Q: Arginine recurs all over this site on the target, a YlxR family protein from Aeromicrobium.

The target's sequence is: MAVLRTCIGCRSRADKTTLVRLVATGGPSAWVVTPDERGSLPGRGAHLHPDPRCLEQARRRRAFGRALRVEGPLDTGPLDALAETWNSPE

The starting minibinder, of 91 residues, is: SYSKKEKKLYQEYQDQIQDGSVQALIMMEDDPDLPKGDMAELDRLYDLIKAAIASGDASEKYVKKLFKKYMKAFKKMEKKYKKLEKKKANQ

Here is the predicted structure of the unmutated complex.
């Protein structure tokens, strides 16, 4: 049976292997949303489709802070770098 | 400190309750008539599990017990949500 997780962007359920696991690293003055491609980083994970549309939806809704349960400044810049590697479907 | 096995297990528990809390928020957004008490119970259990794991010496038995309570509370809320959504689809 596939293990399902919720994409915090589009809110759809998907196979966890098709999603990017994200963790918050740093601390209250400078949280960073950090992709965890190996699944080895400690802490609580949230999940996102590797799709620029899901990234934008999560940003617009300010979903990262709520989903990762962190408060204060939150840098999503590492996701922009990662998103450059994502292919657009045609 | 936790063993390698415990770290992996507790990380999986934390990931699952994180995902469950995201789903619960979505359910409340979809159906504001869902009982606030169900959401509050999930939040309480989430915080207890996080605190227990953060203590650095929580027994596996205790963490598993709390995790099972969380999953039971989540399924109870999910069942109510599915009933409400089914009624709306039949209207």
């Amino acid at each position: 049976m596939a293990v399902l997780r919720t994409c915090i962007g589009c809110r759809s359920r998907a196979d966890k292997t098709t999603l990017v696991r994200l963790v918050a690293t740093g601390g209250p003055s400078a949280w960073v949303v950090t992709p965890d491609e190996r699944g080895s980083l400690p802490g609580r994970g949230a999940h996102l489709h590797p799709d620029p549309r899901c990234l934008e939806q999560a940003r617009r809704r300010r979903a990262f802070g709520r989903a990762l349960r962190v408060e204060g400044p939150l840098d999503t810049g590492p996701l922009d770098a990662l998103a450059e590697t994502w292919n657009s479907p045609e | 400190s936790y063993s390698k096995k415990e770290k992996k297990l507790y990380q999986e528990y934390q990931d699952q309750i994180q995902d469950g809390s995201v789903q619960a928020l979505i359910m409340m957004e979809d159906d504001p008539d869902l009982p606030k008490g169900d959401m509050a119970e999930l939040d309480r259990l989430y915080d207890l599990i996080k605190a227990a794991i953060a203590s650095g010496d929580a027994s596996e038995k205790y963490v598993k017990k709390l995790f099972k309570k969380y999953m039971k509370a989540f399924k109870k809320m999910e069942k109510k949500y599915k009933k409400l959504e089914k009624k709306k689809a039949n209207q």

How do they meet?

A: The binder's first helix runs past target R5, R11, R13 and R21, while its second meets target R44 and R69. All structures and effects here are computed predictions, unconfirmed by experiment.

Q: In the first helix, binder D15 forms a salt bridge with target R21 and a hydrogen bond to the G45 backbone. How does D15->Q alter recognition?

A: Predicted recognition worsens, so the start remains the baseline. No reliable pose emerges, but losing the only salt bridge to target R21 may matter.

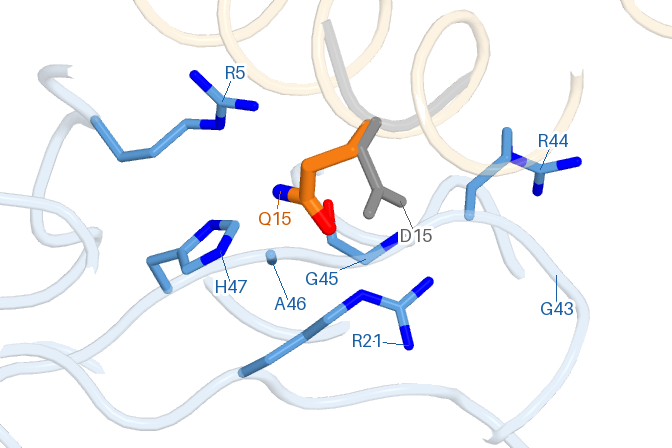
D15->Q overlaid on the earlier pose near target R21 and G45, with the old side chain gray, the new one orange and target residues blue. Throughout, dashed lines are the polar contacts of just the one model drawn; a bond that most other predictions lack is treated as absent in the text.

Q: Binder I26 touches target R11. In the second helix, Y46 hydrogen-bonds to target R44 and touches R69, while K50 lies against the like-charged R44. Are I26->K, Y46->F and K50->L deleterious?

A: No, they are predicted to be neutral, and the baseline stays. All three keep their packing partners. Relief from repulsion may offset the lost hydrogen bond.

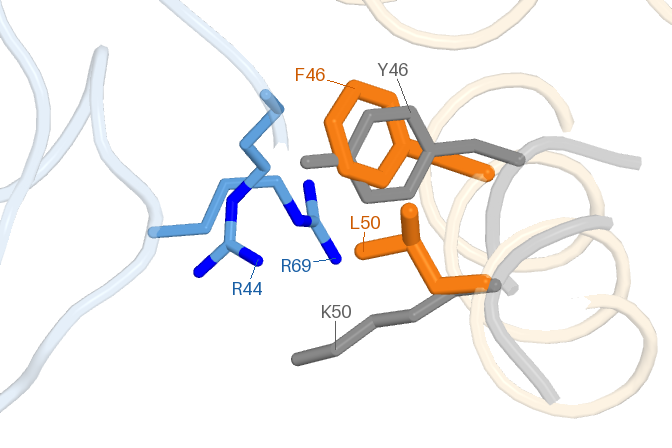
Y46->F and K50->L beside target R44 and R69.

Q: Binder Q18 rests against target R44 and hydrogen-bonds to the A67 backbone. Does Q18->E give better affinity?

A: Yes, far better predicted affinity, making this the baseline. E18 pairs with target R21 and hydrogen-bonds to the G45 backbone, a combination that probably suits a carboxylate. Binder D15 and E29 gain salt bridges to target K16 and R61, respectively.

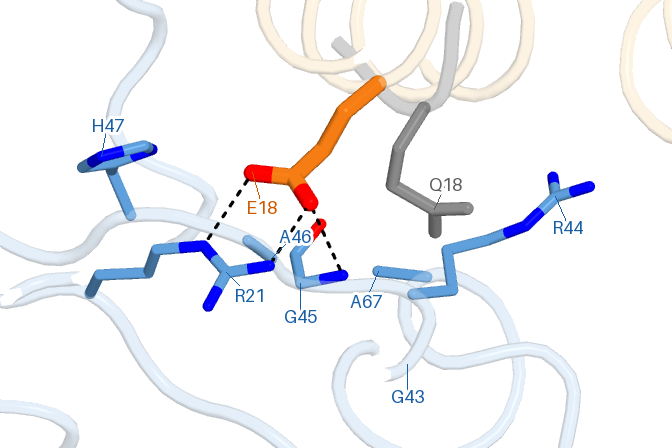
Q18->E among target R21, R44, G45 and A67.

Q: Binder Q23 grazes target T6 and R13, and second-helix M39 grazes target R69. Would Q23->T with M39->L disrupt binding?

A: Yes, predicted binding is badly disrupted. L39 stays marginal and T23 hydrogen-bonds to target T6, but binder D19 loses a hydrogen bond to T6, and V22 leaves target T6 and I8. Those losses may outweigh the gain.

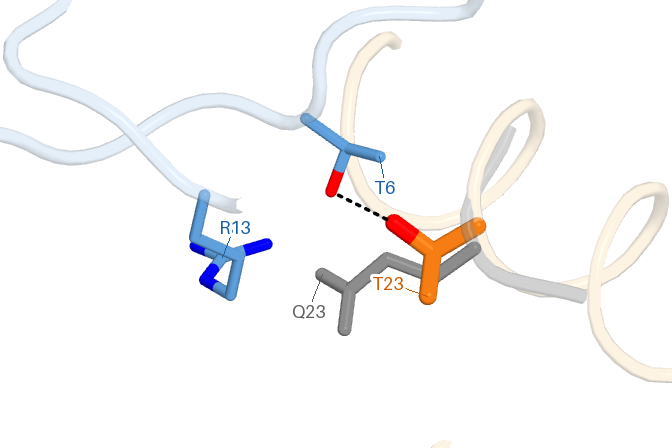
Q23->T beside target T6 and R13.

Q: Binder D15 now pairs with target K16, and K50 only brushes target G43. Does the design with D15->S and K50->E hold on more tightly?

A: Seemingly yes, by prediction, and it becomes the baseline. S15 hydrogen-bonds to target R5, while E50 finds no lasting partner. Reversing that charge may suit the basic surface, though neither substitution is tested alone.

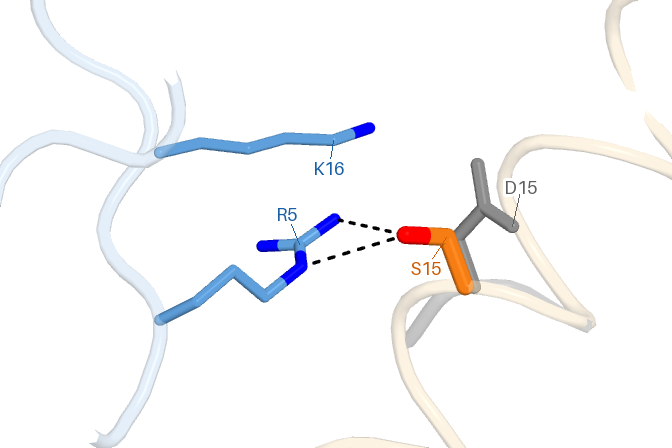
D15->S beside target R5 and K16.

Q: Binder Q16 skims target R5, and I26 leans on target R11. How do Q16->I and I26->F alter recognition?

A: Predicted recognition worsens greatly. With no dependable pose, contacts cannot explain why.

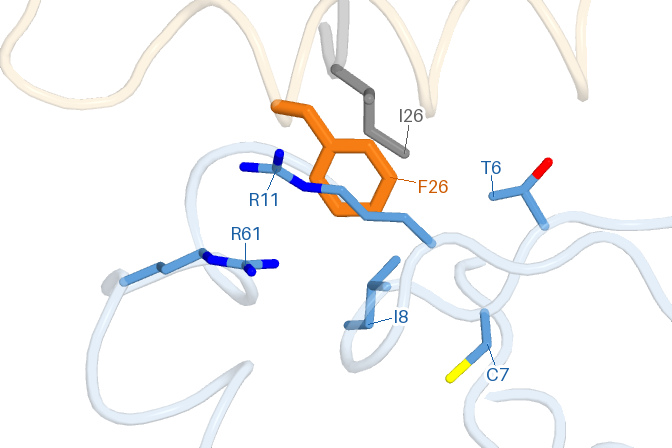
I26->F near target T6, I8 and R11.

Q: Binder S15 hydrogen-bonds to target R5, Q16 skims it, and S21 has no stable partner. Are S15->Q, Q16->I and S21->W deleterious?

A: No, they are predicted to be advantageous, and all enter the baseline. Q15 hydrogen-bonds to target K16 and the G39 backbone and touches R21, while I16 stays peripheral. W21 lies against target A67 and R69 and hydrogen-bonds to the R66 backbone. Binder Q11 and Q14 also gain hydrogen bonds to the target loop at S40 and G43. The indole plausibly adds buried surface, and Q15 may be acceptable now that E18 pairs with target R21.

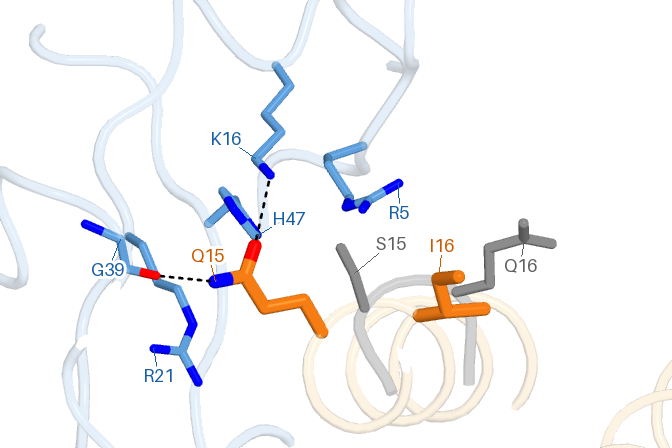
S15->Q and Q16->I near target R5, K16, R21 and G39.

Q: Binder E18 pairs with target R21, E29 with target R11 and R66, and second-helix D43 with target R69. Do E18->Q, E29->W and D43->Q improve affinity?

A: No, predicted affinity is far poorer. The binder shifts and loses those new loop bonds. Q18 meets target R44, G45 and A67, W29 meets target R61, and Q43 hardly reaches R69. Removing acids that face arginines is the likely cost.

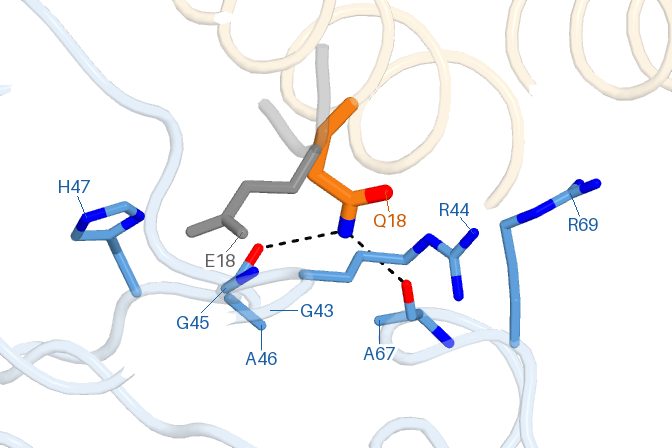
E18->Q near target R44, G45 and A67.

Q: Binder D19 touches target R5, hydrogen-bonds to T6 and pairs with R13. Binder Q23 and Y46 touch target R13 and R69, respectively. Would D19->I, Q23->I and Y46->H disrupt binding?

A: Yes, severely in the prediction, which yields no trustworthy pose. Isoleucine cannot reproduce D19's polar bonds, a plausible cause, though not one tested separately.

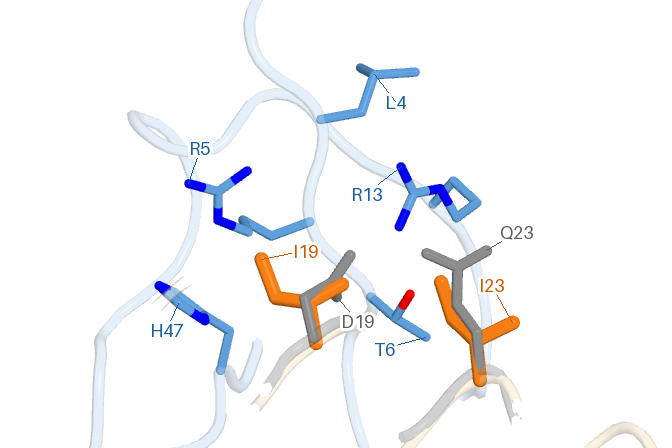
D19->I and Q23->I overlaid on the earlier pose near target R5, T6 and R13.

Q: Binder V22 nestles against target T6, I8 and A67. Does the V22->L design hold on more tightly?

A: Seemingly not; its predicted grip stays similar, and valine remains. Leucine keeps target T6 and I8, suggesting room for a slightly larger aliphatic group.

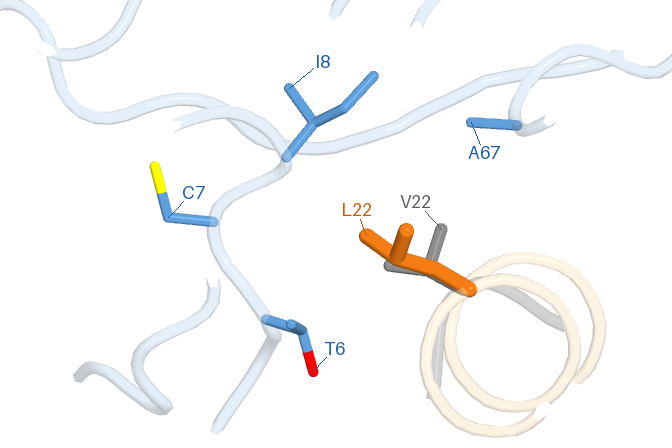
V22->L beside target T6, I8 and A67.

Q: Binder E18 engages target R21 and G45, V22 covers the patch around target I8, and I26 meets target R11. How do E18->L, V22->F and I26->F alter recognition?

A: Predicted recognition worsens sharply. The pose moves and the loop bonds at target S40 and G43 vanish. L18 touches target R5 and R44, F22 target I8, A46 and A67, and F26 target T6 and R11. Nonpolar bulk apparently cannot replace E18's anchoring.

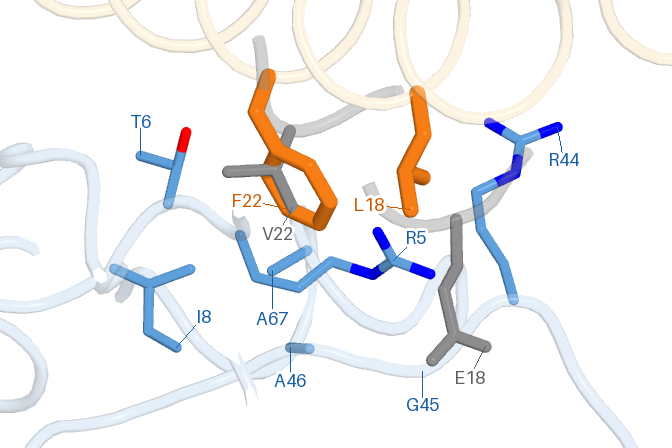
V22->F and E18->L near target R5, I8, R44 and A67.

Q: Binder Q11 and Q14 hydrogen-bond to the target backbone at S40 and G43, and D43 pairs with target R69. Are Q11->I, Q14->D and D43->W deleterious?

A: Yes, they are predicted to be. I11 and D14 scarcely reach the loop, and W43 merely rests on target R69. Lost polar bonds probably account for it.

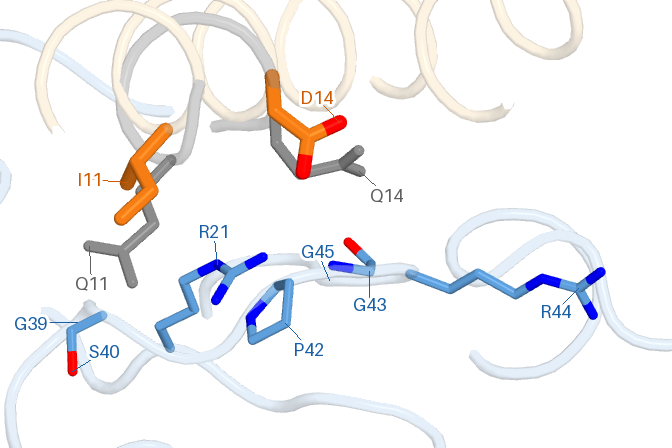
Q14->D and Q11->I near target G39, S40 and G43.

Q: Binder I26 touches target R11, and E29 bridges target R11 and R66. Do I26->E and E29->F give better affinity?

A: No, expected affinity is much poorer, and the pose is uncertain. An acid at position 26 may not make up for losing both isoleucine's packing and E29's salt bridges.

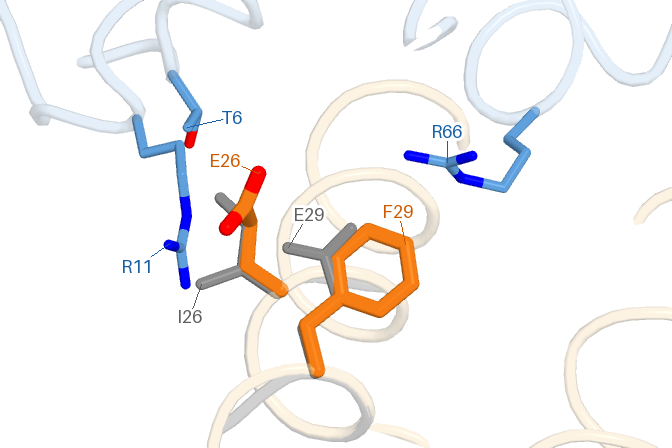
E29->F and I26->E overlaid on the earlier pose near target R11 and R66.

Q: Binder Q11 bonds to target S40, and V22 sits on target T6, I8 and A67. Would Q11->S with V22->W disrupt binding?

A: Yes, modelled binding suffers. W22 adds contact with target A63 and a hydrogen bond to the C7 backbone, but S11 only brushes target G39, and binder E50 loses a salt bridge to target R69. Serine may be too short, or tryptophan too bulky.

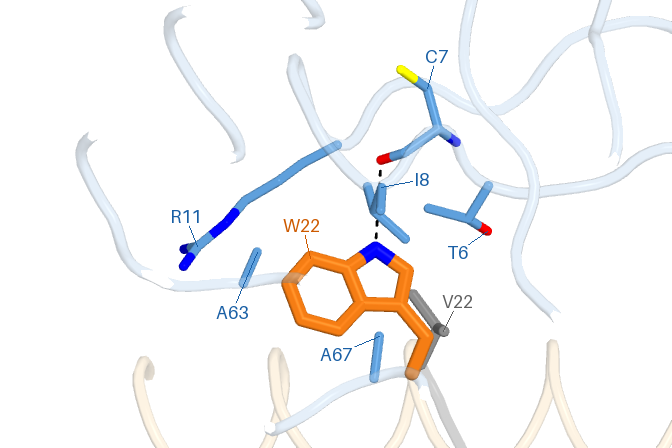
V22->W among target C7, I8, A63 and A67.

Q: With binder V22 on that same patch and E29 bridging target R11 and R66, do V22->L and E29->Y tighten the hold?

A: Seemingly not; the predicted grip loosens greatly. L22 keeps target T6 and I8, while Y29 hardly meets R11. Since V22->L alone is neutral, losing E29's salt bridges is the likely cause.

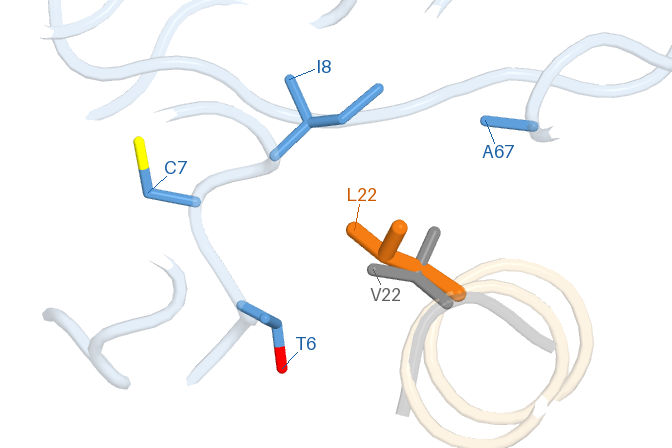
V22->L near target T6, C7, I8 and A67.

Q: Binder E18 pairs with target R21, while Q23 and L25 touch target R13 and R66, respectively. How do E18->Q, Q23->E and L25->I alter recognition?

A: Predicted recognition becomes far worse. E23 bonds to target T6 and R13, and I25 touches target R66 and A67. However, Q18 trades target R21 for R44 and A67, and the loop bonds at S40 and G43 disappear. New salt bridges elsewhere seem not to compensate.

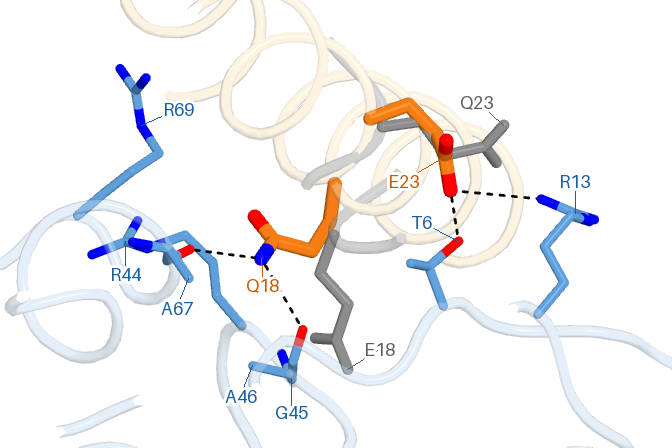
E18->Q and Q23->E near target T6, R13, R44 and G45.

Q: Binder Q15 meets target K16, R21 and G39, and W21 meets target R66, A67 and R69. Are Q15->D and W21->V deleterious?

A: Yes, strongly so by prediction. D15 forms salt bridges with target R5 and K16, but V21 only grazes target R44, and the loop bonds go again. The smaller side chains may leave the helix less well supported.

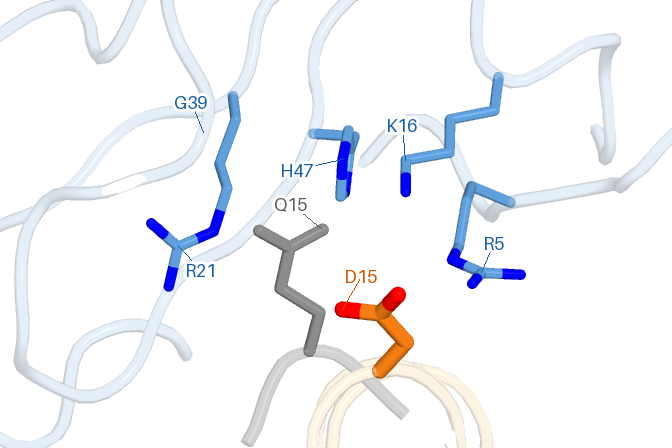
Q15->D near target R5, K16, R21 and G39.

Q: Which design comes out best overall?

A: The one carrying D15->Q, Q16->I, Q18->E, S21->W and K50->E, predicted to bind far better than the start.

Its sequence is: SYSKKEKKLYQEYQQIIEDGWVQALIMMEDDPDLPKGDMAELDRLYDLIEAAIASGDASEKYVKKLFKKYMKAFKKMEKKYKKLEKKKANQ

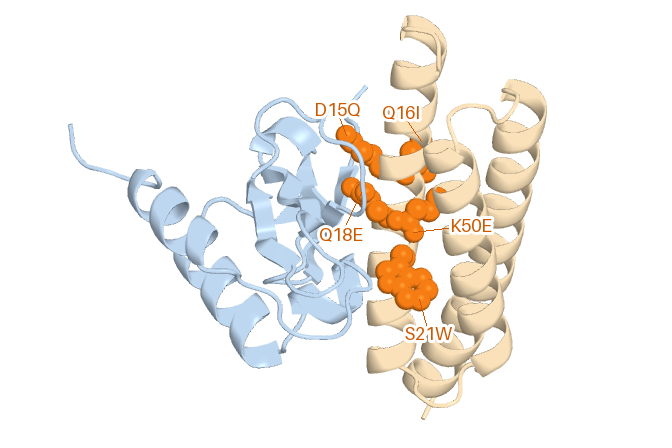
The final complex, with the target pale blue, the binder pale orange and side chains that differ from the start as orange spheres.

Q: What does this target want from a binder?

A: The predictions favor well-placed acids facing its arginines. The clearest case is binder E18 at target R21, followed by E29 at target R11 and R66. Binder D19 at target T6 and R13, and the second-helix acids D43 and E50 around target R69 and R44, are supported only by combined substitutions.

They also favor glutamines at binder positions 11, 14 and 15 to reach the target's loop backbone, tryptophan at 21, valine or leucine at 22, and a side chain such as isoleucine at 26 against target R11. They disfavor swapping the anchoring acids for amides or hydrophobic groups, designs with aromatics at 22, 26 or 29, and new contacts gained at the expense of the existing polar network.